# Side chains at the interface: a minibinder against a leucine-rich repeat protein

Target, a leucine-rich repeat domain-containing protein from Metamycoplasma hominis (possibly one domain of it): MAKAFENRKKVIIPNFVKKIEEGAFADLNLKEVVLNEGIERIGSNAFKNSRLEVATIPNSVKKIGTNAFLAGVWHYYYNGQIFYPSLKEVYYKGNKNNTPWNWKDIGIDINIVKEI

Starting minibinder, 66 residues: MRIEVQLFIELDDGEVVARAPTDEVLDRVAERLNDDDDDDDDEKEIDLTIDIDGKEVPALVIVYRA

This is the structural model for those sequences.
Amino acid sequence: MAKAFENRKKVIIPNFVKKIEEGAFADLNLKEVVLNEGIERIGSNAFKNSRLEVATIPNSVKKIGTNAFLAGVWHYYYNGQIFYPSLKEVYYKGNKNNTPWNWKDIGIDINIVKEI
Amino acid sequence: MRIEVQLFIELDDGEVVARAPTDEVLDRVAERLNDDDDDDDDEKEIDLTIDIDGKEVPALVIVYRA
Repeated sequence: MAKAFENRKKVIIPNFVKKIEEGAFADLNLKEVVLNEGIERIGSNAFKNSRLEVATIPNSVKKIGTNAFLAGVWHYYYNGQIFYPSLKEVYYKGNKNNTPWNWKDIGIDINIVKEI
Repeated sequence: MRIEVQLFIELDDGEVVARAPTDEVLDRVAERLNDDDDDDDDEKEIDLTIDIDGKEVPALVIVYRA
């Protein structure tokens, strides 16, 4: 009973998936994604506005689209809106200073990225 | 109870992609889950054939409790 109310939302991408299309998991209440070692492409906005807290990015990834990991929640105020990022841990199986993407463009603060 | 649906589709070139489910896919999943199923498992796999642009395409659906 108690475990059901917590409902941890986790996506494990099957090992035969090569691409996550644009927006495929956008706006979903996801907390964790596990990307398969063979995944090559992650489309723009793939996890945009999700509640992702943890992501592990394998070295197989060759392309990540704009805002793919812009995970978090928007708070709306009288004079505007503020985005509160949800990502707490990002693990990368490569050299984070030598990637074909810009971490900020895909929605990730490079300072929370840990090489593994 | 709310469910989360993950849709994986094999394209014509054999490449498998993850795609956002349509309302039709969600309805098909709901029908399959009404068949004597329960929410004990956190994750279930369902094989579907869906219609994309007039073609029946094999799809793997993974359903988990939200």

The site lies near the target's N-terminus and consists of a short strand, K9 to I12, and the loops around it. Binder strand 2 forms backbone hydrogen bonds with target K18, K19 and E21, while side chains from strand 1 rest on target V11, I13, P14, V17 and F25. All structures and effects here come from computation, not experiment.

Each mutant is compared with its parent, the best design up to that point. Replacements always refer to the binder.

## 1. R19K and Y64E

Binder R19, in the loop after strand 2, forms a salt bridge with target E21. Binder Y64, on strand 4, rests on target V11.

The mutant scores below the parent, and its placement is too uncertain to assign contacts. Lysine keeps the charge but lacks arginine's broad guanidinium group, and glutamate is a poor partner for valine. Either could be responsible.

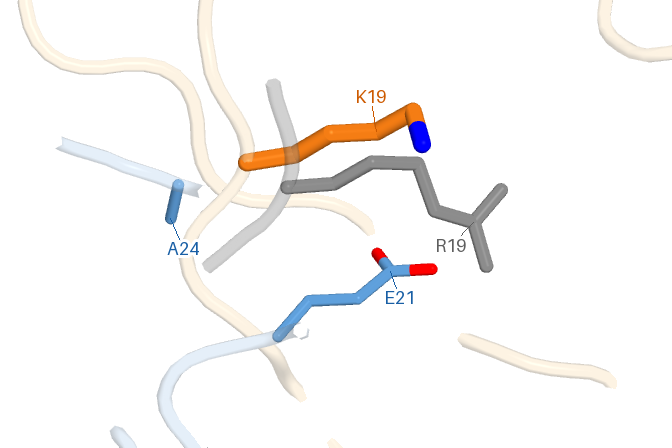
R19K near target E21 and A24, with the old side chain gray, the new one orange and target residues blue. These views use one predicted model apiece and draw its polar contacts as dashes; the description keeps to bonds found in a majority of the models.

## 2. E4M and A18L

Binder E4, on strand 1, only grazes target L28. Binder A18 hydrogen-bonds through its backbone to target K19 and E21 and lies against I20 and F25.

Predicted binding is about unchanged. Both new side chains are more hydrophobic, but without a reliable model of the complex we cannot tell whether they reach the target's nonpolar surface.

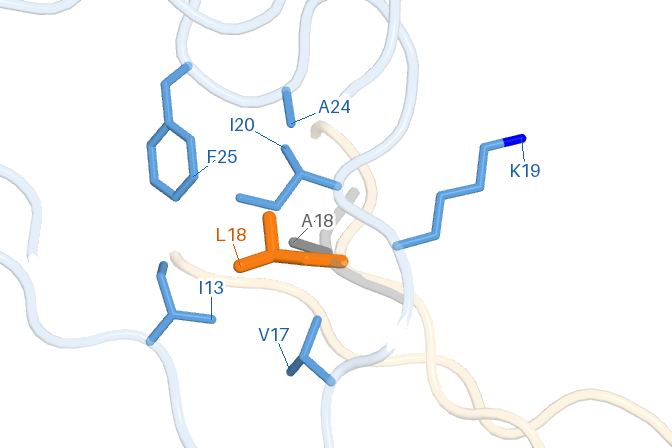
A18L among target I13, V17, K19, I20, A24 and F25.

## 3. V16I and L60I

Binder V16, on strand 2, contacts target F16 and V17 and shares a backbone hydrogen bond with K18. Binder L60, on strand 4, brushes target F16.

The mutant scores level with the parent, and its contacts are uncertain. Both replacements keep a branched aliphatic side chain suited to a strand, which may be why little changes.

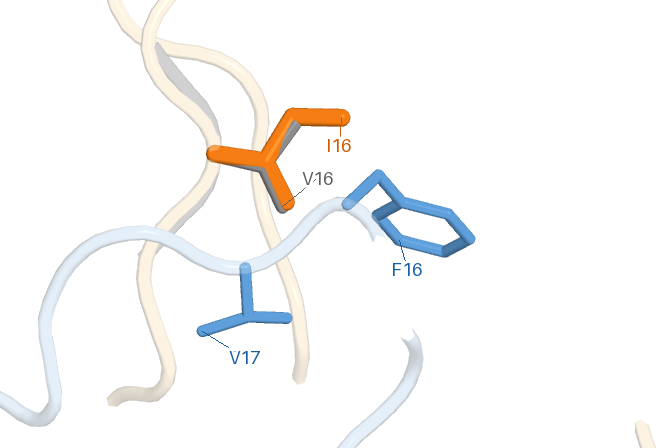
V16I beside target F16 and V17.

## 4. R19K and A66P

Binder R19, the salt-bridge partner of target E21, again becomes lysine. Binder A66, the last residue, has marginal contact with target K9.

The modelled interaction gets weaker, and no dependable binding geometry emerges. Mutants 1 and 4 share R19K, suggesting that arginine serves target E21 better, although lysine is never tested alone.

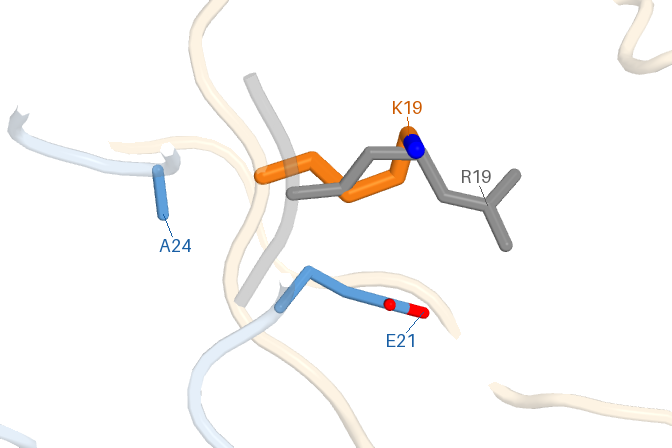
R19K with target E21 and A24.

## 5. A18G

This replacement removes the methyl group that binder A18 sets against target I20 and F25.

It is predicted to impair binding, and the binder's position is unresolved. Glycine offers less nonpolar surface and makes a strand more flexible, either of which might cost something in this parent.

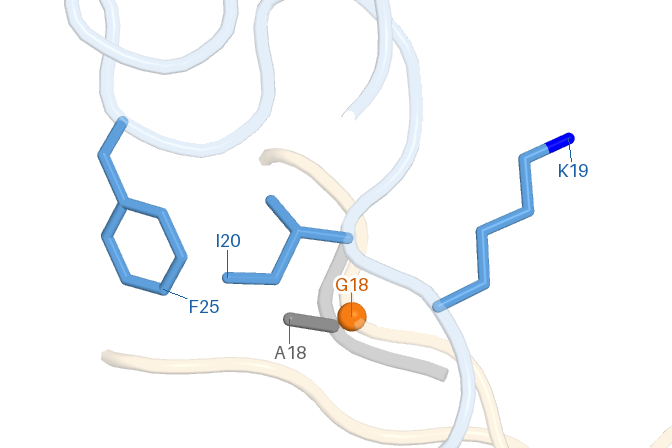
A18G next to target K19, I20 and F25.

## 6. A18K

The same alanine, facing target I20 and F25, now gives way to a long, positively charged side chain.

The mutant scores below the parent and cannot be placed with confidence. Since leucine was tolerated in mutant 2, a charge near hydrophobic residues is a likelier problem than size alone.

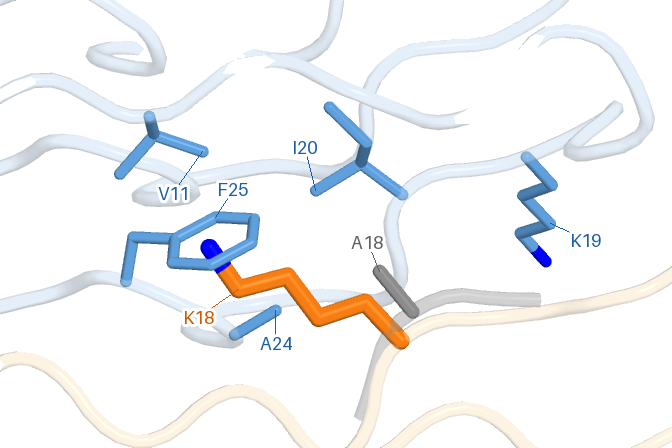
A18K laid onto the parent's pose, with target V11, K19, I20, A24 and F25.

## 7. E4A

Binder E4, in faint contact with target L28, is trimmed to a methyl group.

The modelled interaction stays about as strong, although the binder shifts. Binder A4 skims target F5, binder Y64 gains contact with target R8, and binder F8 leaves target I13. The glutamate apparently contributes little in this parent.

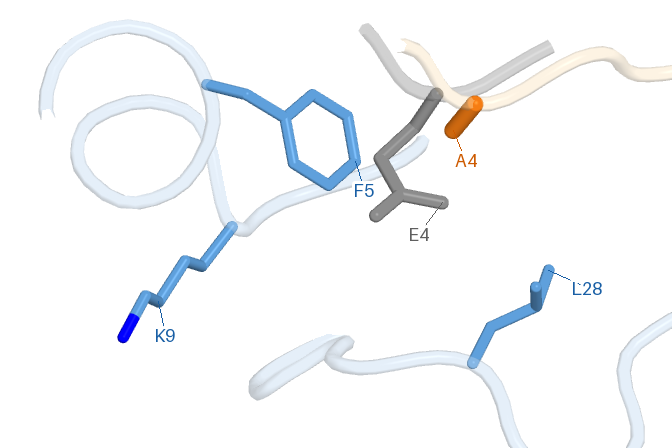
E4A with target F5, K9 and L28.

## 8. A20F

Binder A20 sits in the loop after strand 2, against target A24.

Phenylalanine here is predicted to impair binding. There is no trustworthy model to show why, but a bulky, rigid ring may be hard to fit between this loop and the target.

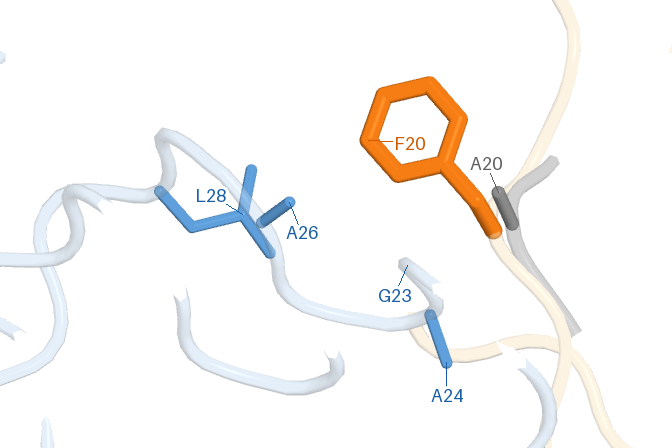
A20F near target G23, A24, A26 and L28.

## 9. I62V and R65M

Binder I62 and R65 both lie on strand 4, and neither touches the target consistently.

The mutant scores about the same as the parent. The valine and methionine make no lasting contact either, which probably explains the indifference.

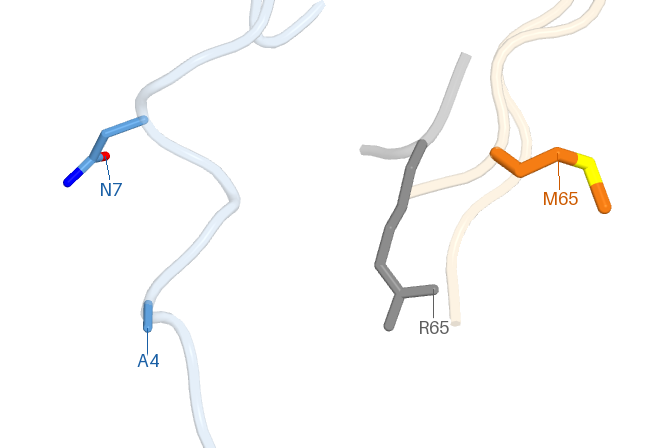
R65M near target A4 and N7.

## 10. Q6F and L60H

Binder Q6, on strand 1, lays a polar side chain against target V11 and F25. Binder L60 just reaches target F16.

The modelled interaction gets much stronger, and this mutant becomes the parent. Binder F6 keeps the contacts with target V11 and F25 and extends to L28 and L30, while binder H60 still only brushes target F16. The replacements are not tested separately, but the contacts point to F6: an aromatic ring can cover this hydrophobic patch without burying a polar amide.

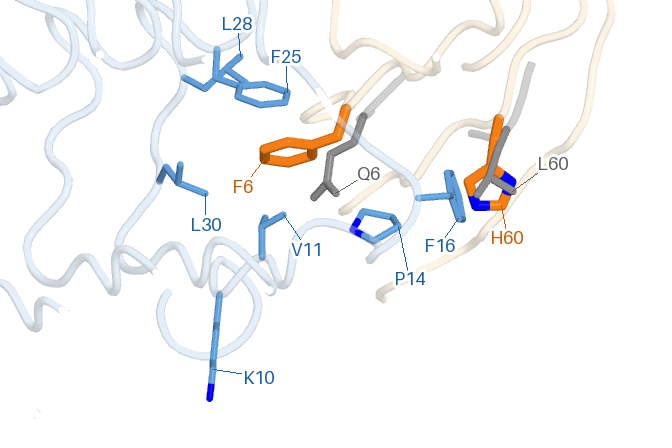
Q6F and L60H with target K10, V11, P14, F16, F25, L28 and L30.

## 11. L7Y

Binder L7 has only a glancing contact with target F25.

The mutant scores below the parent. Tyrosine touches the same residue just as lightly, so the contacts do not explain the loss. Side chains alternate along a strand, and position 7 should point away from binder F6 and F8, where tyrosine might disturb the binder's own packing.

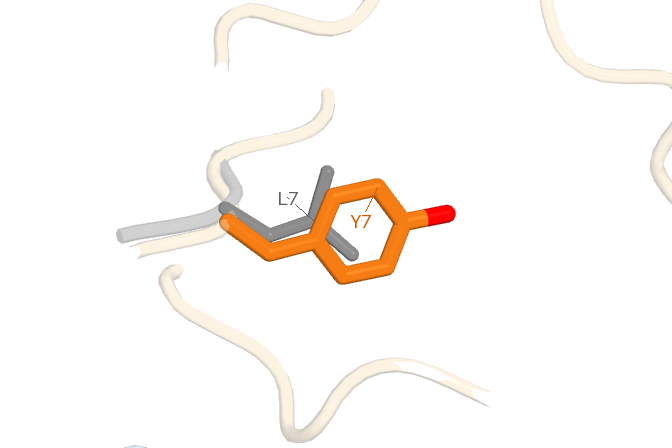
L7Y, with no target residue close enough to be drawn.

## 12. E4W and A20P

In the current parent, binder E4 lies against target L28 and N29. Binder A20 rests on target A24.

The pair is predicted to impair binding severely. Binder W4 contacts target N7 and K9 and hydrogen-bonds to the backbone of N29, while binder P20 stays on target A24. Binder Y64 loses a hydrogen bond to the backbone of target K10. The large indole may crowd this end of the interface, or proline may constrain the loop unfavorably.

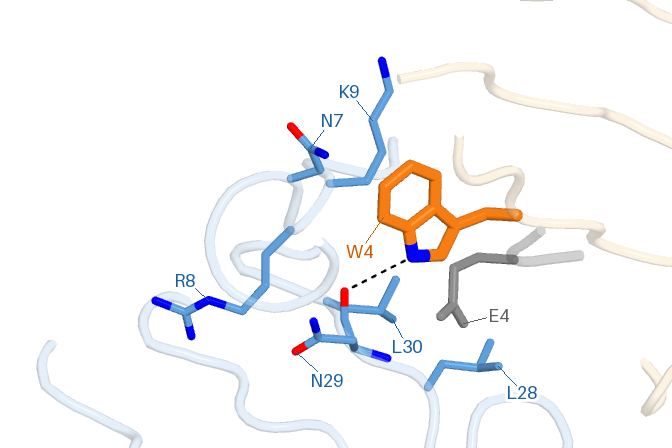
E4W among target N7, R8, K9, L28, N29 and L30.

## 13. F6Y and H60K

Binder F6 covers target V11, F25, L28 and L30, and binder H60 grazes target F16.

The modelled interaction gets weaker. Binder Y6 reaches the same residues, K60 has no stable contact, and Y64 again loses its bond to target K10. Tyrosine's hydroxyl may be costly to bury in a nonpolar patch, though the lysine could also contribute.

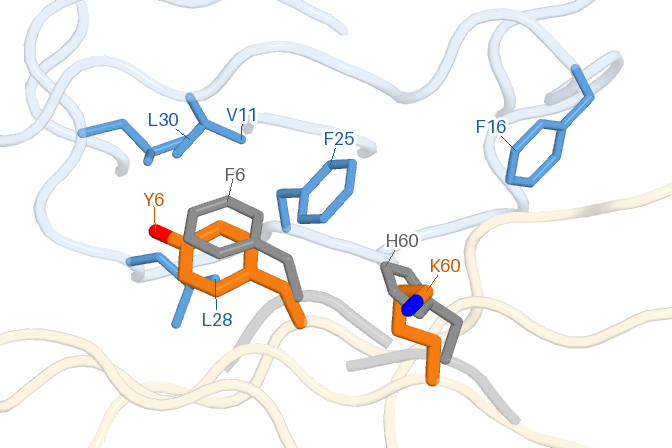
F6Y and H60K with target V11, F16, F25, L28 and L30.

## 14. E4K and Y64L

Binder E4 contacts target L28 and N29. Binder Y64 rests on target V11 and hydrogen-bonds to the backbone of K10.

Predicted binding hardly moves. Binder K4 lies against target N29 and bonds to its backbone, whereas binder L64 merely skims target R8 and K10. A gain at one position may offset a loss at the other, or both may matter little.

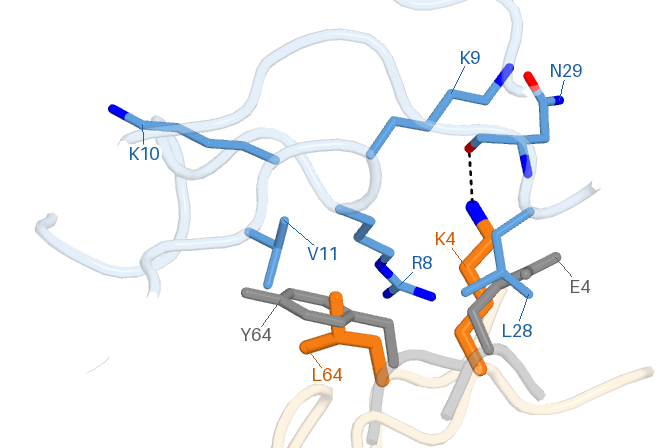
E4K and Y64L with target R8, K9, K10, V11, L28 and N29.

## 15. E4Q and A20K

Binder E4, against target L28 and N29, loses its charge. Binder A20, against target A24, gains one.

The mutant scores above the parent and takes its place. Binder Q4 contacts target N29 and hydrogen-bonds to its backbone, and binder K20 lies along target G23 and A24. Glutamine can donate a hydrogen bond where charged glutamate cannot, and flexible lysine may follow the surface better than phenylalanine. Neither can be credited alone, especially as W4 and K4 also bonded to that backbone without an overall gain.

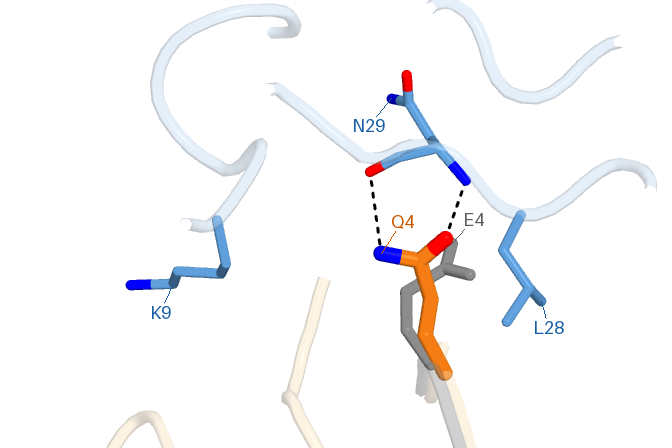
E4Q beside target K9, L28 and N29.

## 16. V17T and K20P

Binder V17, on strand 2, lies against target K19 and E21. Binder K20 contacts target G23 and A24.

The modelled interaction gets far weaker, and the arrangement of the complex is uncertain. Threonine keeps valine's shape but adds polarity. Proline at position 20 also appeared in mutant 12, so suspicion falls on its rigid backbone, although it is never tested alone.

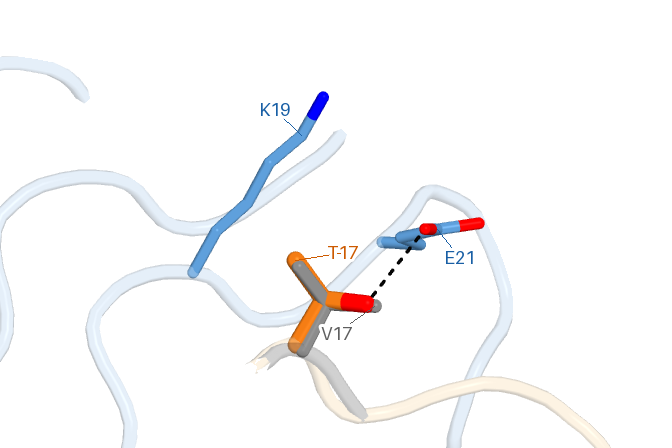
V17T beside target K19 and E21.

## 17. F8S

Binder F8, on strand 1, sets its ring against target I13, P14, V17 and F25.

Serine is predicted to impair binding greatly. It makes only faint contact with target F16 and V17, and binder F6 leaves target V11, L28 and L30 while picking up P14. The ring at position 8 therefore seems both to fill a hydrophobic patch and to keep its neighbor in place.

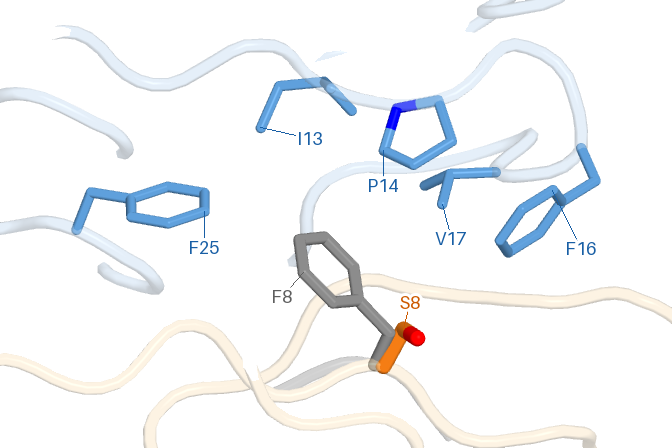
F8S with target I13, P14, F16, V17 and F25.

## 18. Q4V and F8L

Binder Q4 hydrogen-bonds to the backbone of target N29, and binder F8 covers target I13, P14, V17 and F25.

The mutant scores far below the parent. Binder V4 contacts target L30 but loses the hydrogen bond, and binder L8 only grazes target F16 and V17. Binder F6 loses target L28 and L30, and binder I62 loses target P14. The resemblance to mutant 17 suggests that leucine, though hydrophobic, cannot stand in for the ring, but Q4V may share the cost.

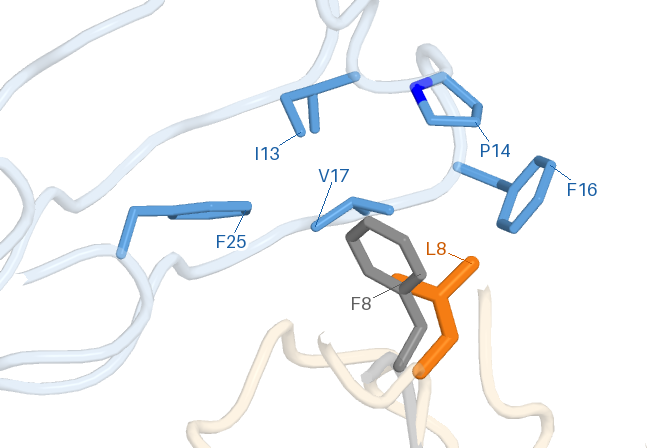
F8L with target I13, P14, F16, V17 and F25.

## 19. A18G

The replacement from mutant 5 is now made in a parent carrying E4Q, Q6F, A20K and L60H. Binder A18 still bonds to the backbone of target K19 and E21 and touches I20 and F25.

The modelled interaction gets much stronger, and the replacement is kept. Binder G18 retains the backbone bonds but gives up the contacts with target I20 and F25. Binder Y64 moves its hydrogen bond from the backbone of target K10 to that of N29, and binder R65 gains a backbone hydrogen bond to target N7.

Perhaps, with binder F6 now also against target F25, removing the methyl lets the binder settle better. The same replacement has opposite predicted effects in two parents, so a result belongs to the sequence in which it is obtained.

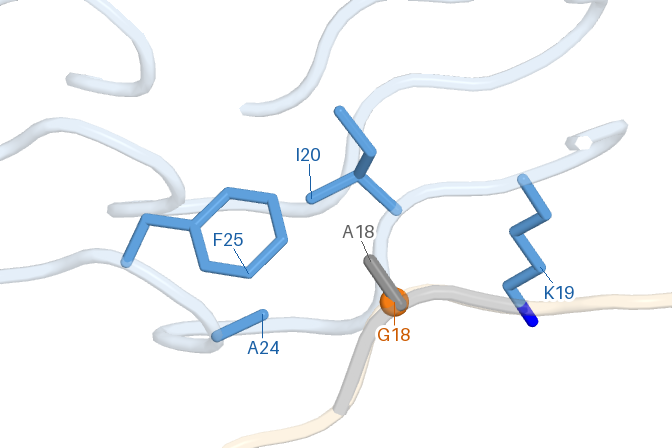
A18G with target K19, I20, A24 and F25.

## The resulting design

Mutant 19 is the best overall: MRIQVFLFIELDDGEVVGRKPTDEVLDRVAERLNDDDDDDDDEKEIDLTIDIDGKEVPAHVIVYRA

It carries E4Q, Q6F, A18G, A20K and L60H, scores far above the starting design, and has a confidently predicted interface.

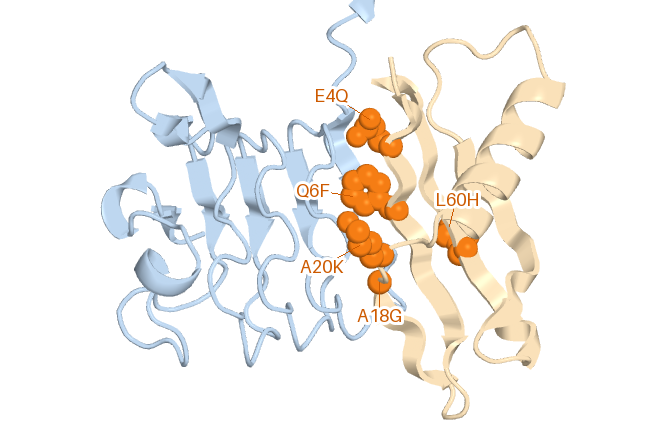
The whole final complex, with the target pale blue, the binder pale orange and side chains that differ from the start as orange spheres.

## What this target wants from a binder

The predictions favor phenylalanines at binder positions 6 and 8, the first covering target V11, F25, L28 and L30, the second target I13, P14, V17 and F25. Alongside them, binder positions 16 and 18 hydrogen-bond to the target backbone at K18, K19 and E21. Glycine is favored at 18 in the final setting, though not in the starting one.

Around this core, the evidence comes from paired replacements and is less direct. The models favor valine at binder position 17, arginine at 19 to pair with target E21, glutamine at 4 to bond with the backbone of target N29, and lysine at 20 against target A24. Binder H60 and Y64 line the edges, on target F16 and V11 respectively.

The predictions argue against serine at binder position 8, tyrosine at 7, lysine at 18 and phenylalanine at 20. Leucine at 8, tyrosine at 6, lysine at 19 and proline at 20 also look best avoided, though each is seen only alongside another replacement.